Designing a Minibinder for an Actinomycetota Nuclear Transport Factor 2 Family Protein

The site we want to cover poses a mixed chemical problem. Greasy and aromatic side chains lie beside a cluster of acids, an arginine, and stretches of backbone that offer hydrogen bonds. A binder must bury the greasy parts without leaving the charged and polar groups unanswered. The target is a nuclear transport factor 2 family protein from Actinomycetota, and the binder is a minibinder of 93 residues. Every structure and every verdict on binding below is computed; none has been measured at the bench.

Target sequence: MDASRQAAHTLDISESTTAGIVESERLARRYFELFAQHAFEKLREIVHPDVVLELQAVQPGHVVRGRDEFIRFVEQEFDRHLWEAVAHVFAPLDENRVIVEGRVRWFDDENVLRDDPRVWALEFSDGLLLLSVPAKNTIEAGSILSARHRAVP

Starting binder sequence: DAFDLAKEALIEALRFLSKNASAEEYYELAEIIYDIAEVLQEILRKGEKLSEEKKERFRELTEEFKEAIEGTDDIEEAKRYIKEYKEELKKLL

Backbone model:
Amino acid sequence: MDASRQAAHTLDISESTTAGIVESERLARRYFELFAQHAFEKLREIVHPDVVLELQAVQPGHVVRGRDEFIRFVEQEFDRHLWEAVAHVFAPLDENRVIVEGRVRWFDDENVLRDDPRVWALEFSDGLLLLSVPAKNTIEAGSILSARHRAVP
Amino acid sequence: DAFDLAKEALIEALRFLSKNASAEEYYELAEIIYDIAEVLQEILRKGEKLSEEKKERFRELTEEFKEAIEGTDDIEEAKRYIKEYKEELKKLL
């Protein structure tokens, strides 16, 4: 009498595989939607308490940790620089990890309008953003997520 | 400085739209705001090449826009102010 084990196994495989591919992209699309709207109160609701933002454009070791610090940082960048991030392409790796390609625009400290391509390595946990790492290209973003995937028990 | 005031006004407009516009309205109007940011860059790039009359007009337009955006609670007024500001700024180039 293994029908219930088989049914549970079959359902688990089918549901997990389909949900994982769609889920990380769905979460990332929602994240960038809220980010683009500067909807910081709503954005806070989809960010993990232990979120980490690792900044590529800042000196080595500059990391933003924790939901409060993350929201404060992104709101400060908006208030100082009119920071905009727009996502164009979503390339999920699994249910929790996705590479996003897009652009960023901001006024720098000399009031020059910058507009650069940008890639993000994103990881979600329990439907909440846990990791954001801006990267130079998709190869680097993929390497970042692959290294962290192997470390997960 | 008129450029700093313009940046502040654009940020306030986006905050107003974030709170008050539908998602579709937000994206439409935010695109116009970022078009304005590009026009502001062109004005900054011209700098001393702008006549004194145009520099004063830039300040006037920006002060009027900032006051209008800060003083409105009506999305349709905000839409009008944003669009008019863009068109008036482009005339300076």

The starting binder meets the target with its first two helices. On helix 1, binder F3 and K7 sit by target F107 and N111, L10 and I11 cover target L82, L14 rests on target H38 and F78, and R15 forms salt bridges with target E75 and D79. On helix 2, binder Y26 and Y27 reach the backbone around target E33 and A36, Y34 lies near target H38, L82, E84 and R105, E38 pairs with target R105, and Q41 and L44 are near target N111 to L113. Each mutant below is compared with the best design so far, which at first is this starting binder.

The first mutant carries E31L and A37P, both on helix 2. E31 has no steady contact with the target, while A37 packs on target F107. The pair is expected to enhance affinity, so both replacements are carried forward. P37 now touches target R105, F107 and L113, whereas L31 still touches nothing steadily. Y34 shifts too, losing target L82 while its backbone hydrogen-bonds to target R105. A likely reason is the larger apolar surface of proline, though the two replacements are not separated.

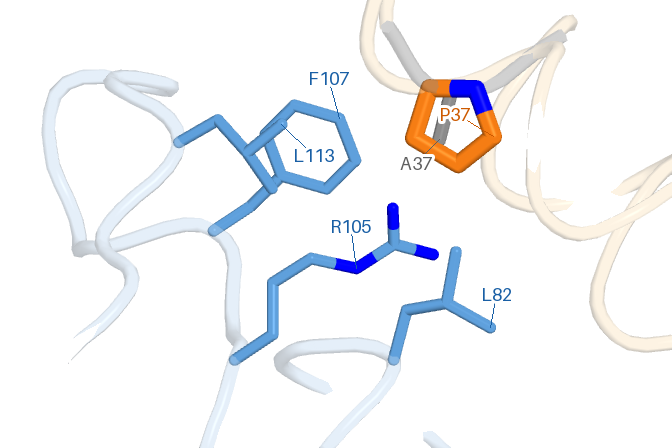
Close-up of A37P with target residues L82, R105, F107 and L113; the old side chain is gray, the new one orange and the target's residues blue, with the old binder laid onto the new pose. Here and below, any dashes link polar atoms that lie close in one sampled model; only those that persist from model to model count as bonds in the text.

The next mutant combines F3V on helix 1 with Y34Q on helix 2. F3 packs on target F107 and N111, and the backbone of Y34 bonds to target R105. Affinity is expected to fall sharply, and the best design so far is unchanged. V3 keeps N111 but loses F107, while Q34 keeps the backbone bond. New hydrogen bonds from K7 to the backbone of target R80 and from Y26 to target H38 do not make up for it. The smaller, non-aromatic side chain at position 3 may be part of the cost.

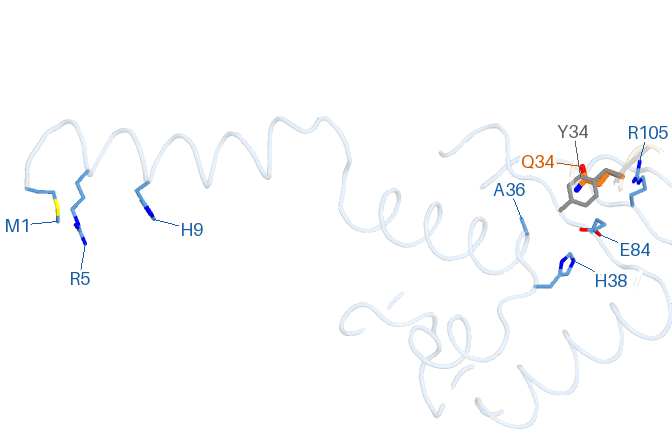
Close-up of Y34Q with target residues including H38, E84 and R105.

Now consider R15Y with Y26L. R15 packs on target E75 and makes salt bridges with E75 and D79; Y26 hydrogen-bonds to the backbone of target A36 and packs on Q37. This mutant is expected to reduce affinity by a large margin, and neither replacement is kept. Y15 packs on target F40, F78 and D79 and hydrogen-bonds to D79, while L26 keeps only the packing on Q37. Tyrosine gains contacts but has no positive charge to offer the two acids, which may be why those contacts are not enough.

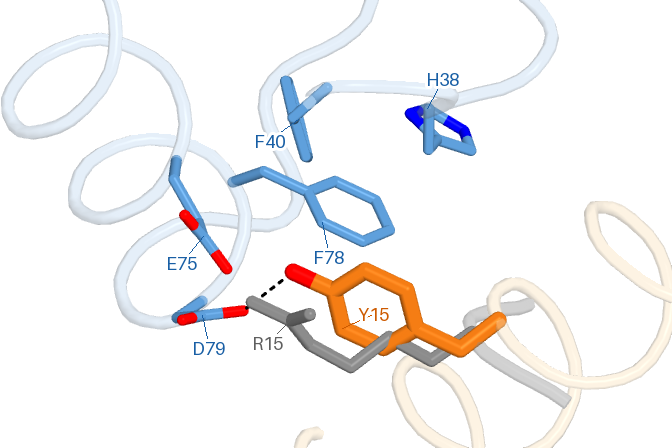
Close-up of R15Y with target residues H38, F40, E75, F78 and D79.

Position 15 changes again in the mutant with R15V and L44F. R15 has the same acidic partners as before, and L44 packs on target N111. The prediction is again a large loss: the pair is expected to reduce affinity strongly, and it is set aside. V15 only grazes target F78, while F44 still packs on N111. Since position 44 keeps its contact, the missing salt bridges are the likelier problem, although the replacements were made together.

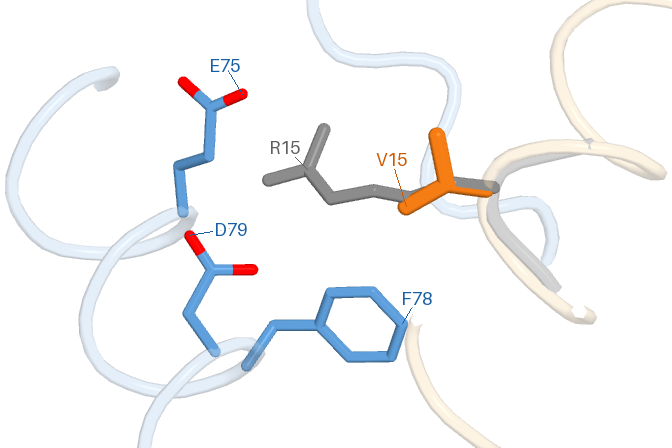
Close-up of R15V with target residues E75, F78 and D79.

The mutant with F3T and P37I alters both helices. F3 packs on target F107 and N111; P37 packs on target R105, F107 and L113. It is expected to reduce affinity greatly, so the best design so far stands. T3 retains only N111. I37 exchanges R105 for L82, and the backbone bond from Y34 to R105 disappears, though R15 gains packing on F78. Threonine is smaller and more polar than phenylalanine, which may leave the greasy patch at F107 poorly covered.

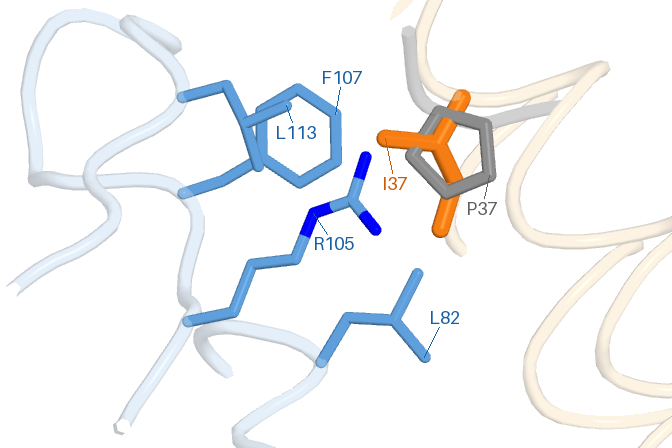
Close-up of P37I with target residues L82, R105, F107 and L113.

Next come Y27F and P37A, both on helix 2. Y27 has no steady target contact in the best design so far, and P37 has the contacts just described. This mutant is expected to leave affinity about the same, and it is not carried forward. F27 packs on target E33, A36 and Q37, while A37 keeps only F107. Y34 regains target L82 but loses its backbone bond to R105. One reading is that gains at position 27 offset losses at position 37, but the pair cannot show this.

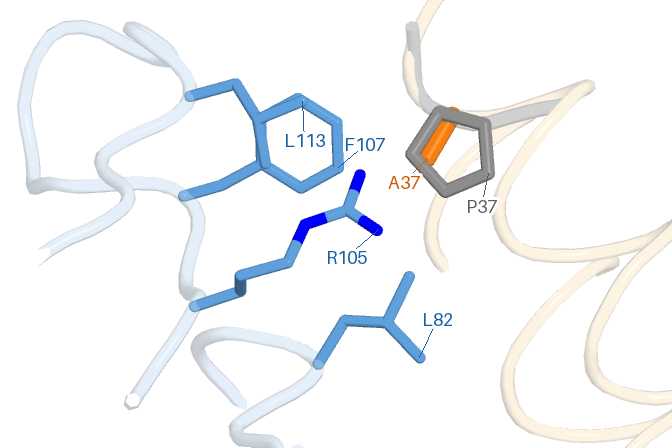
Close-up of P37A with target residues L82, R105, F107 and L113.

Y27F returns, this time with L44K. Y27 again starts without a steady contact, and L44 packs on target N111. The mutant is expected to enhance affinity, and both replacements join the best design so far. F27 packs on target E33, A36 and Q37. K44 still packs on N111 and adds a hydrogen bond to the backbone of target E110. Elsewhere, K7 bonds to the backbone of target R80, R15 packs on F78 and Y26 on A36, while F3 loses F107. Lysine probably suits this polar edge because it can both pack and hydrogen-bond.

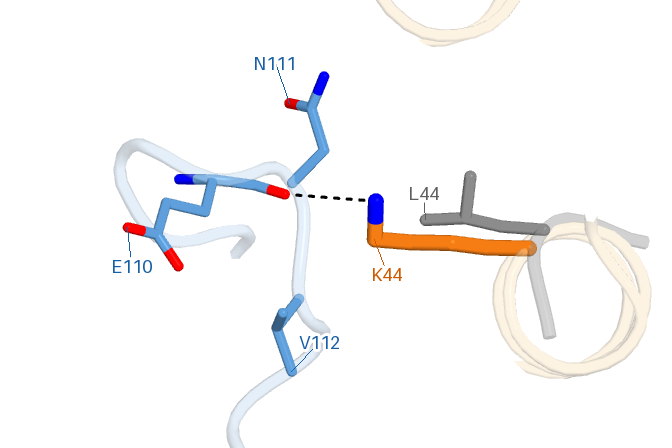
Close-up of L44K with target residues E110, N111 and V112.

The following mutant has L14Y and Y26F. L14 packs on target H38 and F78; Y26 packs on target A36 and Q37 and hydrogen-bonds to the backbone of A36. No real change in affinity is expected, so the best design so far is retained. Y14 reaches further, adding packing on target L82 and E84 and a hydrogen bond to E84, and F3 regains F107. F26 keeps the packing but, without a hydroxyl, cannot keep the hydrogen bond. Gain and loss may roughly cancel.

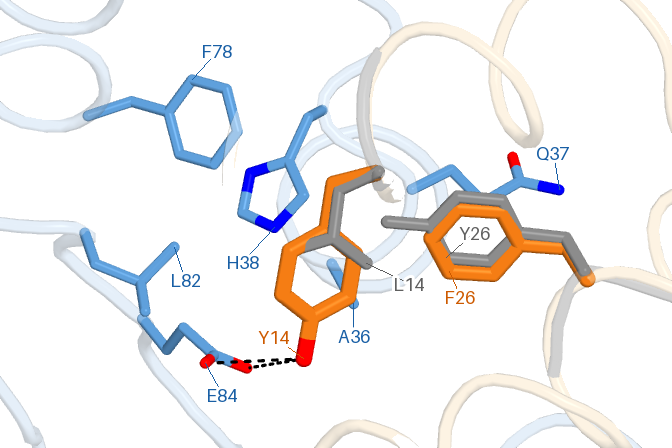
Close-up of L14Y and Y26F with target residues including A36, Q37, H38, F78 and E84, the old binder laid onto the new pose.

In the mutant with L14E and K44I, L14 packs on target H38 and F78, and K44 packs on target N111 and bonds to the backbone of E110. It is expected to reduce affinity severely, and it is dropped. E14 still packs on H38 and F78, but its negative charge lies close to target E84. I44 has no steady contact. F3 regains F107, while R15 loses F78 and both Y26 and F27 lose A36. Repulsion between like charges and the loss of the lysine's hydrogen bond are both plausible causes.

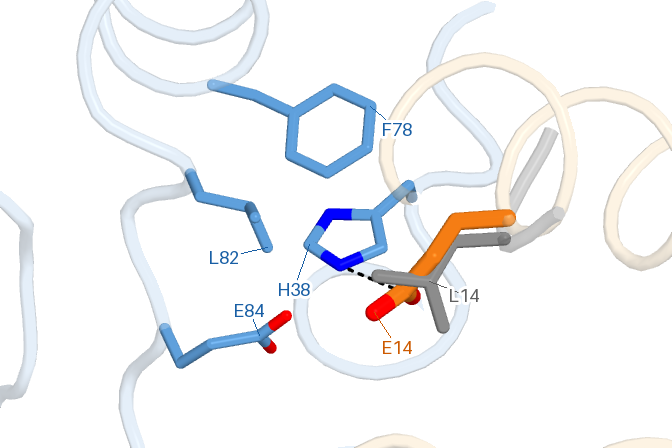
Close-up of L14E with target residues H38, F78, L82 and E84.

Y34E and E38I come together next. Y34 packs on target E84 and R105 and bonds to R105 through its backbone; E38 has a salt bridge with R105, packs on L113 and sits close to the like-charged target D115. Affinity is expected to stay about the same, and the best design so far does not change. E34 keeps only the backbone bond, and I38 just brushes R105 and L113. So much lost contact at so little expected cost is not explained by the contacts, though relief from D115 may help.

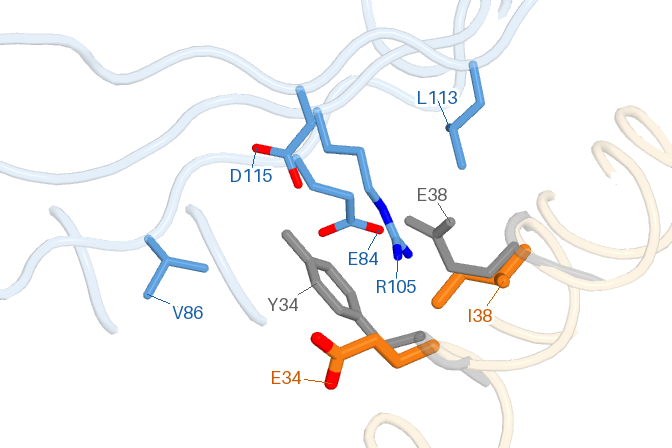
Close-up of Y34E and E38I with target residues E84, V86, R105, L113 and D115.

The mutant with K7R and R15I touches two basic residues of helix 1. K7 packs on target F107 and hydrogen-bonds to N111 and to the backbone of R80; R15 packs on E75 and F78 and makes salt bridges with E75 and D79. It is expected to reduce affinity sharply and is not kept. The model does not settle on a reliable bound arrangement, so no new contacts can be read. Isoleucine cannot replace the charge of R15, but the part played by K7R stays open.

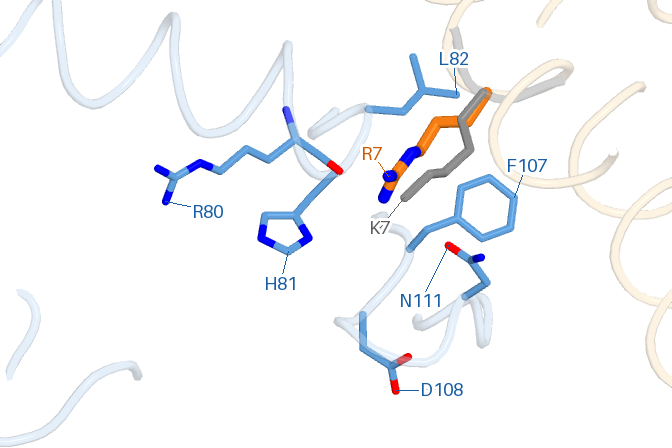
Close-up of K7R with target residues including R80, H81, F107 and N111, the variant laid onto the earlier design's pose.

Consider F3Y with L14M. F3 packs on target N111, and L14 packs on target H38 and F78. Here a steep drop is predicted: the mutant is expected to reduce affinity strongly, and the best design so far remains. Y3 has no steady contact, and M14 keeps F78 but not H38. P37 also loses R105, and K44 loses its bond to the backbone of E110. The added hydroxyl may make tyrosine a poorer fit than phenylalanine at position 3.

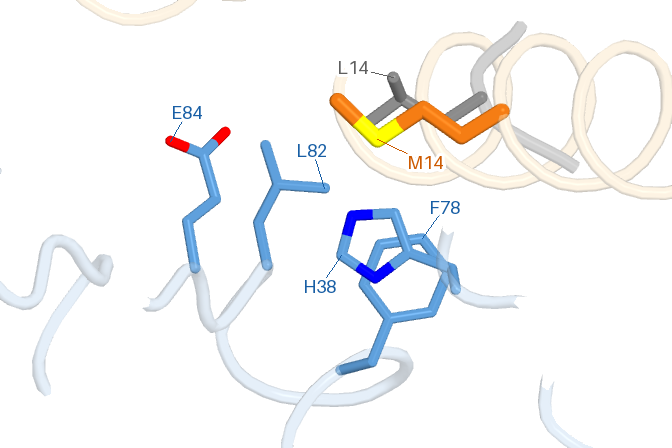
Close-up of L14M with target residues H38, F78, L82 and E84.

F3W and L10V form the next mutant. F3 packs on target N111, and L10 on target L82. It, too, is expected to reduce affinity by a wide margin, and neither replacement is carried forward. W3 makes only glancing contact with F107 and N111, while V10 still packs on L82. Tryptophan is aromatic but bulkier than phenylalanine, so size may matter at position 3.

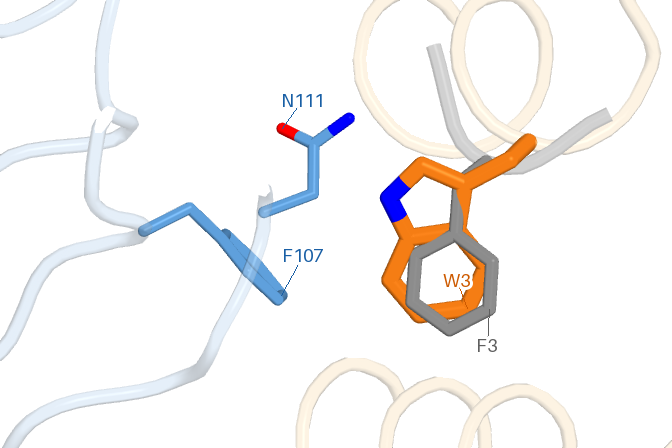
Close-up of F3W with target residues F107 and N111.

A23P and E25V lie near the start of helix 2. A23 makes only light contact with target E33 and Q37, and E25 has no steady contact. The mutant is expected to enhance affinity, and the best design so far now includes both. Yet P23 only brushes Q37, V25 touches nothing steadily, and Y34 no longer packs on R105. The contacts do not explain the gain. Proline is often well tolerated in the first turn of a helix, so an effect on the binder's own shape is possible.

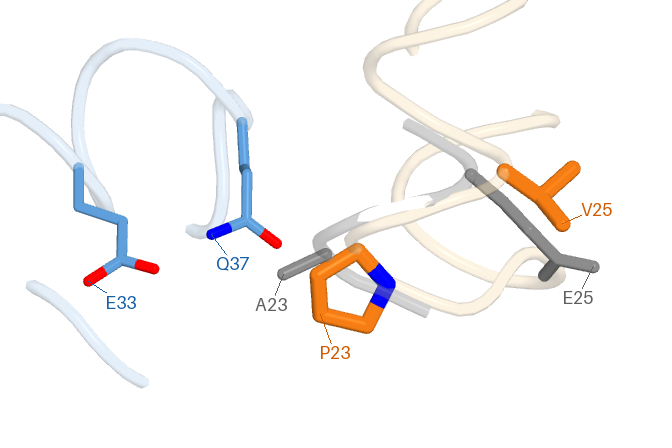
Close-up of A23P and E25V with target residues E33 and Q37.

F3S and K7E fall on the same face of helix 1. F3 packs on target N111. K7 packs on target R80, H81 and F107 and hydrogen-bonds to N111 and to the backbone of R80. The pair is expected to reduce affinity drastically, and it is rejected. No dependable bound arrangement emerges, so the new contacts are unknown. Serine is small and polar, and glutamate reverses the charge of lysine; either could hurt.

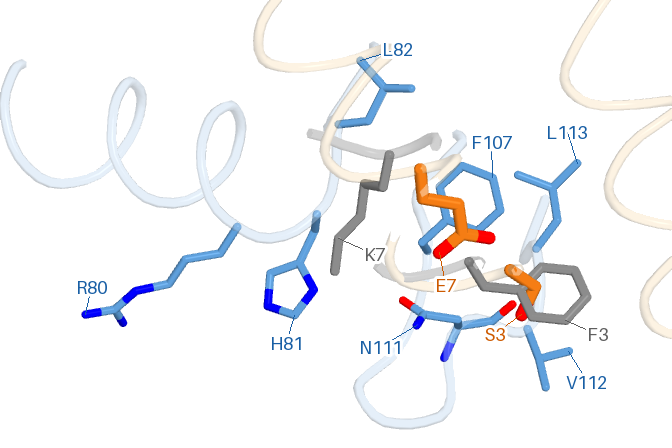
Close-up of K7E and F3S with target residues including R80, H81, F107 and N111, the variant laid onto the earlier design's pose.

With Y34F and Q41F, two polar groups leave helix 2. Y34 hydrogen-bonds to target E84 and packs on it, with its backbone bonded to R105; Q41 packs on target L113 and bonds to its backbone. A large loss is predicted, as the mutant is expected to reduce affinity heavily, and the best design so far is kept. Once more the model gives no trustworthy placement. Phenylalanine can supply neither side-chain hydrogen bond, which is a reasonable suspicion for the pair as a whole.

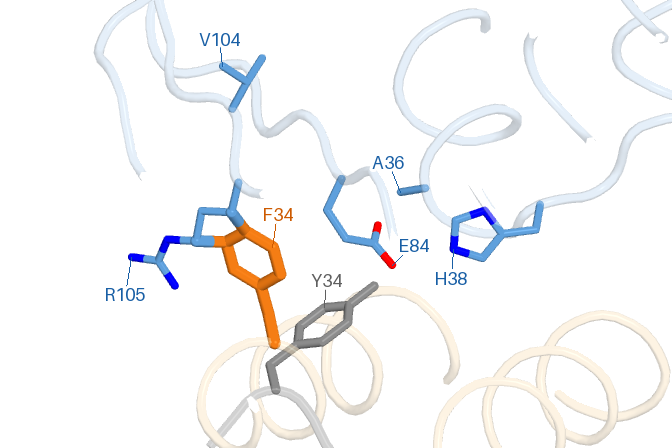
Close-up of Y34F with target residues A36, H38, E84, V104 and R105.

L10M and F27L are both swaps among apolar residues. L10 packs on target L82, and F27 on target A36 and Q37. Even so, the mutant is expected to reduce affinity greatly, and it goes no further. M10 still packs on L82, but L27 has no steady contact, and K7 loses H81. Losing the flat aromatic ring at position 27 is the likelier cause.

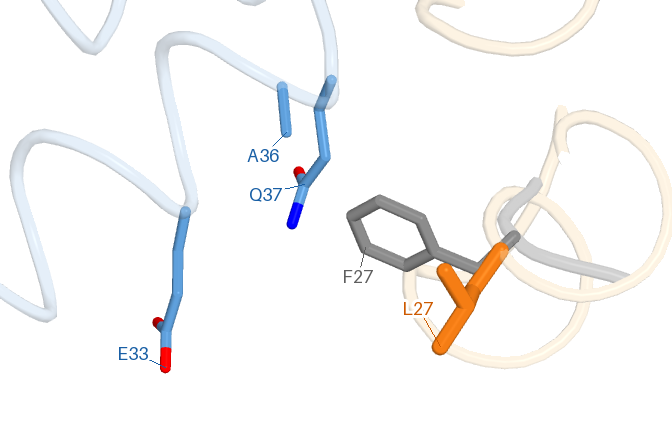
Close-up of F27L with target residues E33, A36 and Q37.

Another mutant pairs L14M with F27Y. L14 packs on target H38 and F78, and F27 on target A36 and Q37. It is expected to reduce affinity, plainly but less steeply than the mutant before it, and the best design so far is not replaced. M14 keeps both contacts. Y27 packs on target L11 and hydrogen-bonds to Q37 instead of packing on A36 and Q37. Y34 gains packing on target S4 and R105, and E38 on L113. These additions do not explain the loss; the ring's lost packing may contribute.

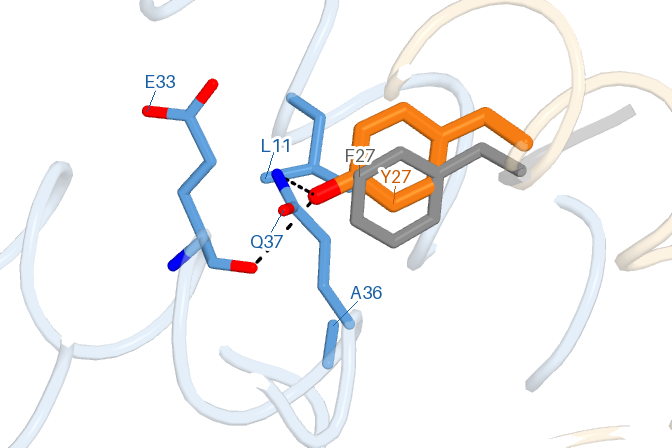
Close-up of F27Y with target residues L11, E33, A36 and Q37, the old binder laid onto the new pose.

The overall best is therefore the design that carries E31L, A37P, Y27F, L44K, A23P and E25V. Compared with the starting binder, it is expected to enhance affinity strongly, and its modelled interface is confident.

Final binder sequence: DAFDLAKEALIEALRFLSKNASPEVYFELALIIYDIPEVLQEIKRKGEKLSEEKKERFRELTEEFKEAIEGTDDIEEAKRYIKEYKEELKKLL

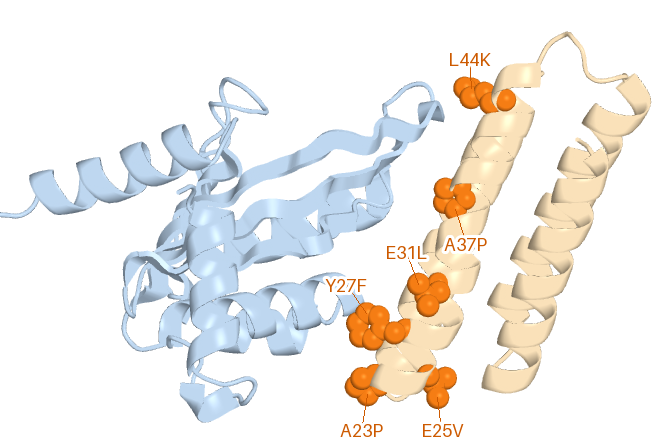
The whole final complex, with the target pale blue, the binder pale orange and the side chains that differ from the start shown as orange spheres.

What does this target want from a binder? On helix 1, the predictions favor phenylalanine at position 3, beside target N111 and F107: valine, threonine, tyrosine, tryptophan and serine all come with large predicted losses, though always alongside another replacement. They favor lysine at 7, near target R80, F107 and N111, and arginine at 15, facing target E75 and D79. Tyrosine, valine and isoleucine at 15 all lack the positive charge, and all fare badly. Leucine is the safe choice at 10, against target L82, and at 14, against target H38 and F78. Tyrosine at 14 looks tolerable, while glutamate there, near target E84, is best avoided.

On helix 2, phenylalanine at 27 appears in both a gain and a tie, and leucine or tyrosine there in losses. Lysine suits 44, next to target N111 and the backbone of E110, better than isoleucine or phenylalanine seem to. Proline at 37 belongs to a gain, but alanine may serve nearly as well. Glutamine at 41 is worth keeping for the backbone of target L113, though it was tested only once, together with Y34F. Positions 34 and 38 are less clear, since glutamate and isoleucine there change little together. The broad advice the predictions favor is to match the acids with positive charge, fill the greasy patches with side chains of the right size, and keep polar groups that reach the target's backbone.